Fitting a minibinder to MazG

The starting design is an 87-residue helical minibinder that rests mainly through its first and third helices on a gammaproteobacterial protein containing a putative MazG NTP pyrophosphohydrolase catalytic core domain. All structures and binding outcomes here are computed predictions, not measurements.

Target sequence: MKFSDLEKSALQLNELYEQLEIKRYGRIWTTGELALGFVGDVGDLAKLIQANAGIRDIDDCKAKLGHELSDCLWSIIVLANKCGIDLEAEFVRNTRELAEYVSGEIGT

Starting binder: SEAMKQALLAQVEHLREIVEDLEEDFKASGDKKGIEISENVKDLLDDYEEAIEDDDDELAAKNNMDVLAGFVVFFTQFPANQRAQAQ

Predicted starting complex, target first:
Amino acid sequence: MKFSDLEKSALQLNELYEQLEIKRYGRIWTTGELALGFVGDVGDLAKLIQANAGIRDIDDCKAKLGHELSDCLWSIIVLANKCGIDLEAEFVRNTRELAEYVSGEIGT
Amino acid sequence: SEAMKQALLAQVEHLREIVEDLEEDFKASGDKKGIEISENVKDLLDDYEEAIEDDDDELAAKNNMDVLAGFVVFFTQFPANQRAQAQ
Repeated sequence: MKFSDLEKSALQLNELYEQLEIKRYGRIWTTGELALGFVGDVGDLAKLIQANAGIRDIDDCKAKLGHELSDCLWSIIVLANKCGIDLEAEFVRNTRELAEYVSGEIGT
Repeated sequence: SEAMKQALLAQVEHLREIVEDLEEDFKASGDKKGIEISENVKDLLDDYEEAIEDDDDELAAKNNMDVLAGFVVFFTQFPANQRAQAQ
């Protein structure tokens, strides 16, 4: 499975959410509202990371952590699309550049 | 719409719960700056909530951005606490 297949799945799901939002609310969420949703996902993830480390007590934390990481990935994919960003290209370029920098630091 | 208002208010409530839960970590560690930042984010959430309740779309959009900026500061405070634990 390619990253582009995951992007396609996330965007197809978002299209369904937008249809439901229009039906229920008369409009879709704004990009700023989606960004706050992602902030919520990050907060939930932080609590689950603490639970995975034994600092906070959350039942079923391994499964919930997996679901929350999936929600975070969905949010990043949708936000990138809303902002006109080619996420795969940016990820490949940025990780290549950082790998070169970090490798140079290790070799010195 | 009233349905959209209720959805936005539910999002605000979720964010408030996150801030309150994580603020307990600051209280437990005695991080007074973290507590102050947490209270400031809750004030920003209150302003956003009020704009939503008043159907003031322009102010709500502005307050949305202020809440985002507040969360940038809030999450940055956690790396400072984690740095103290790295040793």

Binder helix 1 runs from target Y25 and W29, along a glycine-rich helix, to target K47, Q50 and R56. Helix 3 covers target L36, V39 and V42. Below, residues belong to the binder unless marked as the target's, and each round modifies the parent, the best design so far.

Problem 1. What does the replacement L8R in helix 1 do?

Solution. It is predicted to be harmless but no better, so the parent stays. Leucine lies against target W29 and E33. Arginine keeps the tryptophan contact and forms a salt bridge with the glutamate, but the like charge of nearby target R27 may cancel the benefit.

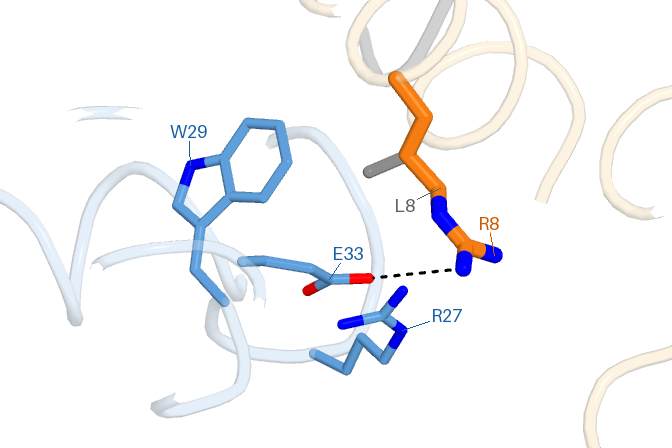
L8R beside target R27, W29 and E33, with the old side chain gray, the new one orange and target residues blue. Dashes in these pictures mark polar contacts in a single prediction; the text goes by what most predictions agree on, which may be fewer bonds.

Problem 2. How does N64H in helix 3 fare?

Solution. It underperforms in silico. Asparagine hydrogen-bonds to the backbone of target G32 and nestles against target L36. The variant cannot be placed reliably, so a poor fit for the larger ring is only an inference.

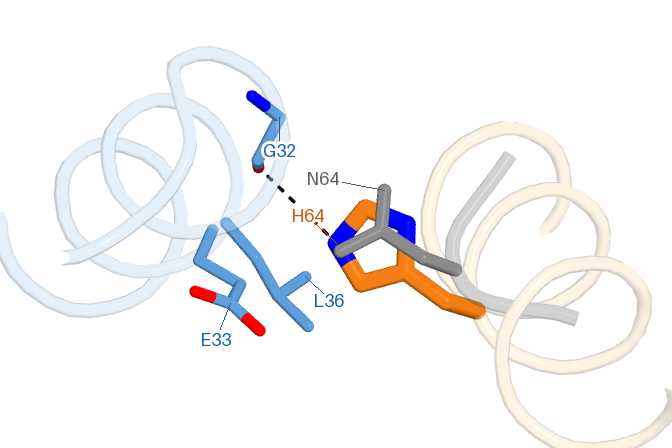
N64H near target G32, E33 and L36.

Problem 3. What follows from Q11R, L15M, I18L and F71Y together?

Solution. The set is predicted to impair binding. In the parent, Q11 bonds to the backbone of target E33, while L15, I18 and F71 cover target L36, V39, G40 and G43. Added charge and altered shapes may suit this nonpolar strip poorly, but there is no dependable pose to confirm it.

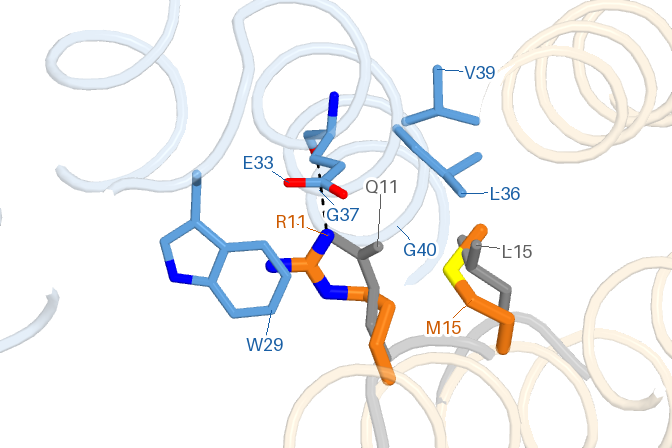
Q11R and L15M near target E33, L36 and V39.

Problem 4. What about M4E, early in helix 1?

Solution. It is predicted to be harmful. Methionine rests on target Y25 and R27. Glutamate might seem a natural partner for that arginine, yet its placement is uncertain, and nonpolar packing may matter more here.

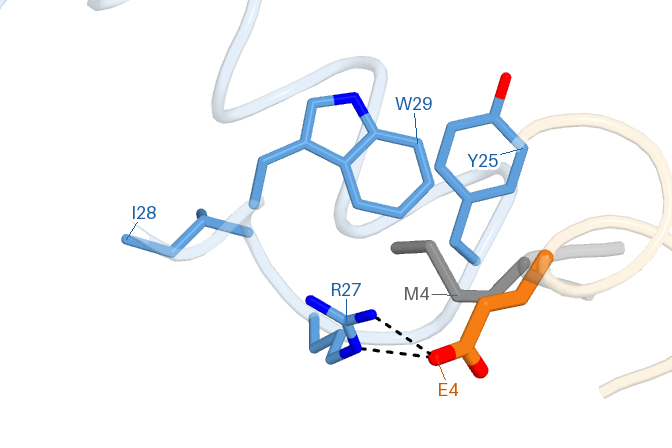
M4E beside target Y25, R27 and W29.

Problem 5. How do L8R, D25S, D47N and P79V perform together?

Solution. They outperform the parent by a wide margin in silico, and all are carried forward. R8 again pairs with target E33. S25 keeps the hydrogen bond to target Q50 but gives up aspartate's salt bridge to target R56, which gains a backbone hydrogen bond with D21. L22 now meets target A46, and M4 reaches target W29.

Positions 47 and 79 make no lasting target contact before or after, although removing a proline may steady helix 3. L8R alone is neutral, so the others probably matter, but none can be singled out.

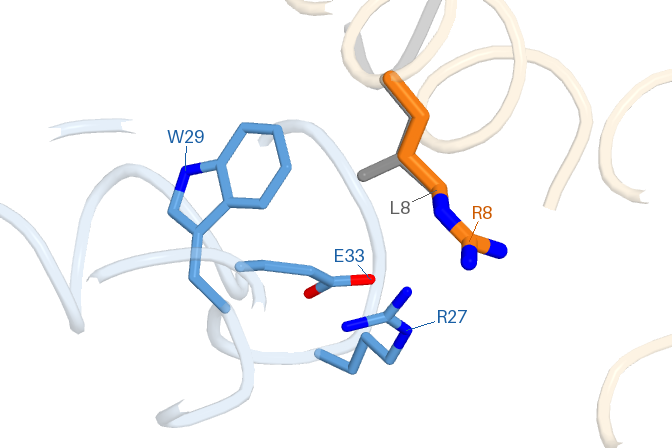
L8R with target R27, W29 and E33.

Problem 6. What happens with Q11S, L22Q, M65R and F71E?

Solution. Predicted binding is severely impaired, and no trustworthy pose emerges. Serine may be too short for Q11's bond to target E33, while L22Q and F71E put polar groups where the parent covers target A46 and V39. M65R adds charge near target G32.

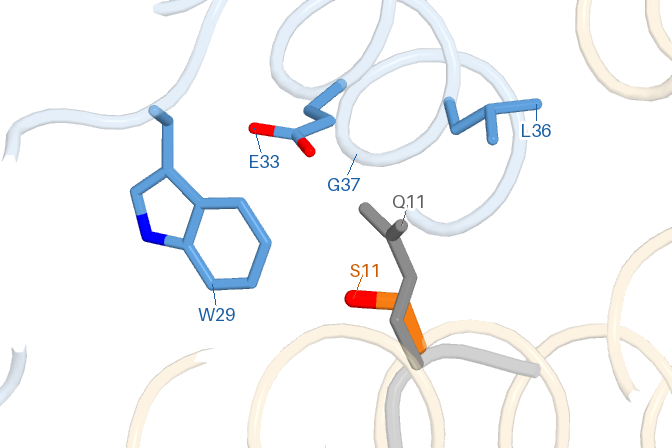
Q11S, laid onto the earlier design's pose, near target W29, E33 and L36.

Problem 7. How does an aromatic replacement, M4F, compare?

Solution. It underperforms the parent in silico. Phenylalanine touches target Y25, R27 and W29 just as methionine does, so the contacts do not explain the loss.

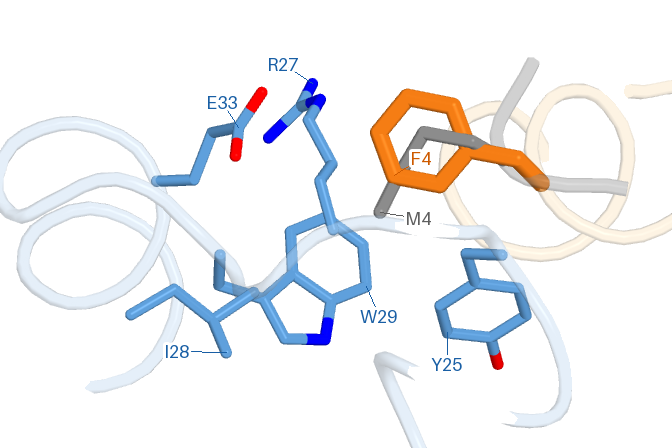
M4F among target Y25, R27 and W29.

Problem 8. What is the effect of A7E, D21E, L68A and F78Y?

Solution. The combination is predicted to be very harmful. E7 keeps alanine's partners, E21 forms salt bridges with target K47 and R56, and Y78 bonds to target Q50. However, A68 gives up leucine's packing on target A35 and L36, and E24, S25 and N64 lose polar contacts. Those losses plausibly outweigh the gains.

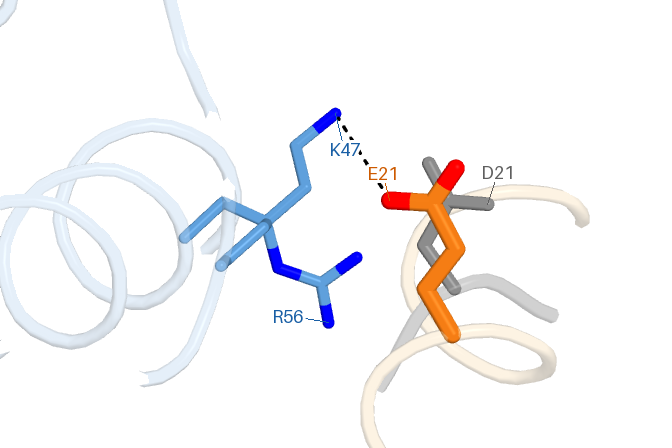
D21E with target K47 and R56.

Problem 9. Where do R8K, H14Q, N64Y and V67L lead?

Solution. The variant falls far below the parent in silico. K8 and L67 preserve the old contacts, but Q14 loses histidine's packing on target G40 and its bond to target D44. Neither Y64 nor Q11 now bonds to the backbone of target E33, suggesting that precise polar anchoring matters.

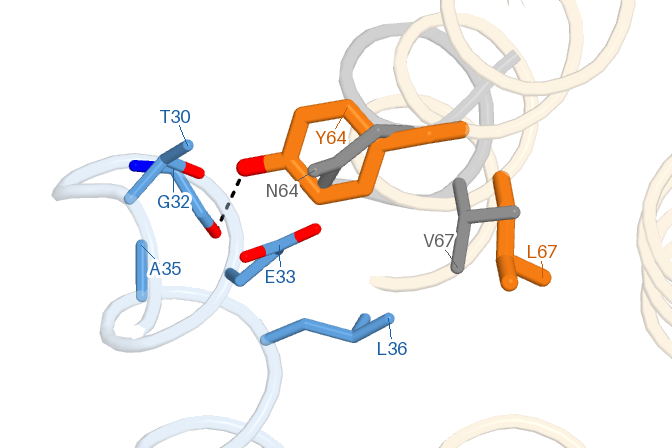
N64Y and V67L near target G32, E33 and L36.

Problem 10. What do L22F, S25A, V67I and Q82H bring?

Solution. They are predicted to impair binding greatly. F22 extends to target K47, I67 stays on target L36, and H82 only grazes target I55. Alanine lacks the hydroxyl that bonds to target Q50. D21 trades its backbone bond with target R56 for a salt bridge, while E24 loses its own, so a disturbed polar network may be responsible.

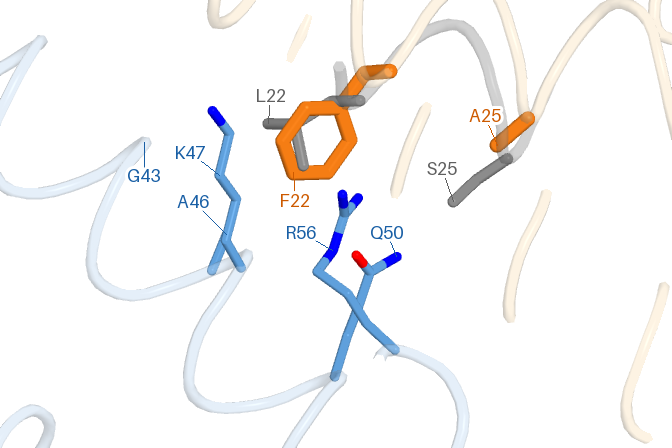
L22F and S25A near target A46, K47, Q50 and R56.

Problem 11. How does the design respond to A3S, I18M, M65F and L68M?

Solution. It underperforms badly in silico. S3 swaps packing on target Y25 for a bond to the backbone of target R24, and F65 finds no steady partner. The methionines at 18 and 68 lose target G40 and L36, respectively, hinting that branched side chains fit this surface better.

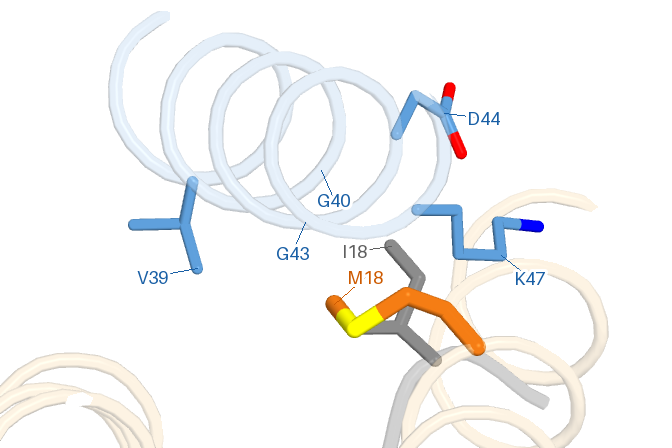
I18M facing target G40 and G43.

Problem 12. What comes of H14K, D21W, L68Y and F78Y?

Solution. The predicted harm is large, despite new contacts. K14 forms a salt bridge with target D44, W21 spreads over target K47, R56 and I58, and Y78 bonds to target Q50. But D21's salt bridge disappears, Y68 leaves target L36, and N64 loses its hold on target G32 and E33, perhaps displaced by the nearby tyrosine.

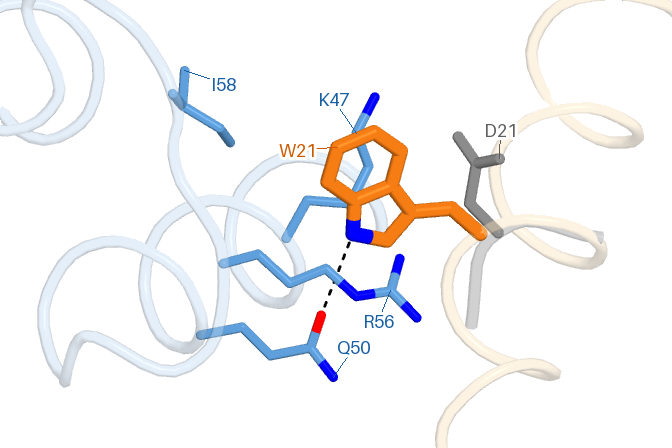
D21W with target K47, Q50, R56 and I58.

Problem 13. And M4L, V67S, L68A and F71W?

Solution. This round is predicted to be strongly harmful. L4 misses target W29, and the smaller S67 and A68 largely withdraw from target L36. W71 stays on target V39, but F75 loses it. Thinner hydrophobic coverage is a likely cause.

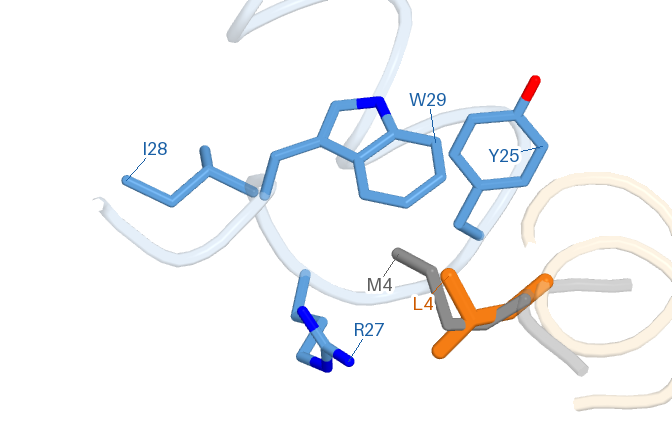
M4L near target Y25, R27 and W29.

Problem 14. What does M65E in helix 3 do alone?

Solution. It is predicted to improve binding and joins the parent. Methionine only brushes target G32, and glutamate has no steady contact, so the interface offers no direct explanation. A charged side chain may simply suit this peripheral site.

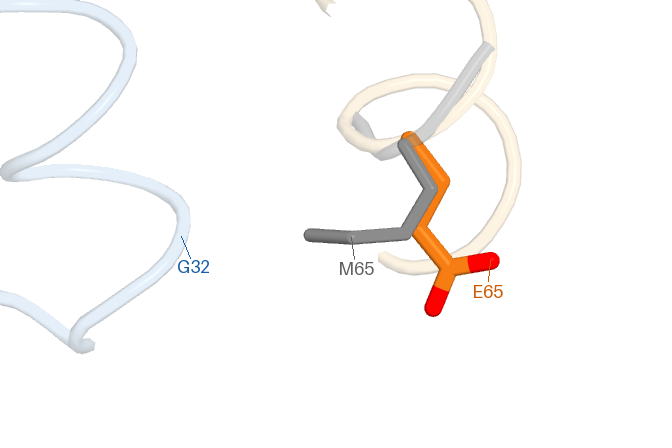
M65E with target G32.

Problem 15. How do A7V, Q11K, D21W and F75Y fare?

Solution. They greatly underperform the new parent in silico. V7 keeps alanine's partners, and Y75 adds bonds to the backbone of target V39 and G43. Yet K11 loses glutamine's grip on target E33 and L36, and the salt bridges of D21 and E24 vanish, which may cost more than W21's broader packing returns.

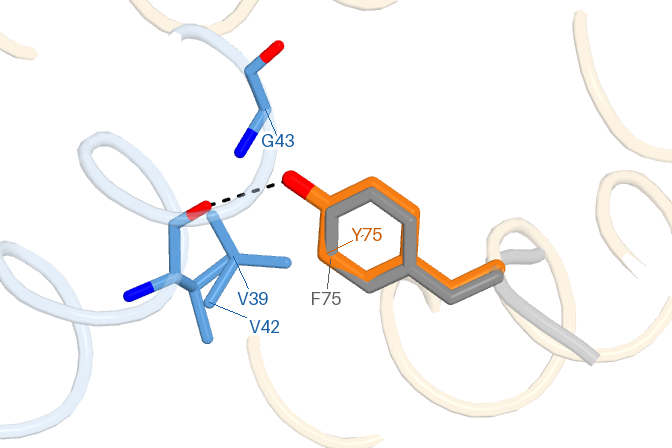
F75Y against target V39, V42 and G43.

Problem 16. What results from L15R, L22F, Y48K and V67L?

Solution. Predicted binding drops sharply. R15 bonds to the backbone of target L36 but leaves target V39, while K48 and L67 scarcely reach that leucine. F22 again adds target K47, as D21, E24 and S25 lose bonds to target R56 or Q50. Both charge in the hydrophobic patch and crowding near the polar end may contribute.

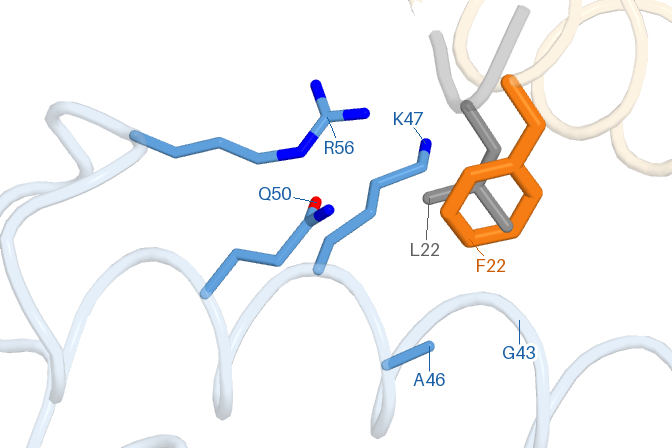
L22F near target A46, K47, Q50 and R56.

The best design is the parent from round 14, carrying L8R, D25S, D47N, M65E and P79V. It far outperforms the start in silico, with a confidently modelled interface.

Final binder: SEAMKQARLAQVEHLREIVEDLEESFKASGDKKGIEISENVKDLLDNYEEAIEDDDDELAAKNNEDVLAGFVVFFTQFVANQRAQAQ

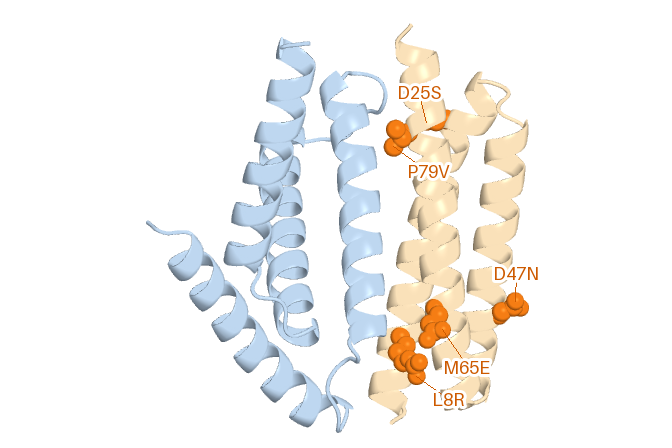
The final complex, with the target pale blue, the binder pale orange and side chains that differ from the start as orange spheres.

The predictions favor a hydrophobic center, with L15, Y48, V67, L68, F71 and F75 around target L36 and V39, and I18 against target G40 and G43. Beside it, they favor the amides Q11 and N64 bonding to the target backbone at G32 and E33, and H14 bonding to target D44. At one end, methionine at position 4 is preferred to glutamate or phenylalanine, while position 8 accepts leucine or arginine. At the other, acidic D21 and E24 and small, polar S25 meet target K47, R56 and Q50. Peripheral position 65 does better with glutamate than methionine.

The predictions disfavor histidine at 64 and combinations that shrink or charge the hydrophobic center, put aromatic bulk at 21 or 22, or add contacts at the expense of existing backbone bonds. Because most replacements come in groups, the preferences at 4, 8, 64 and 65 have the most direct support.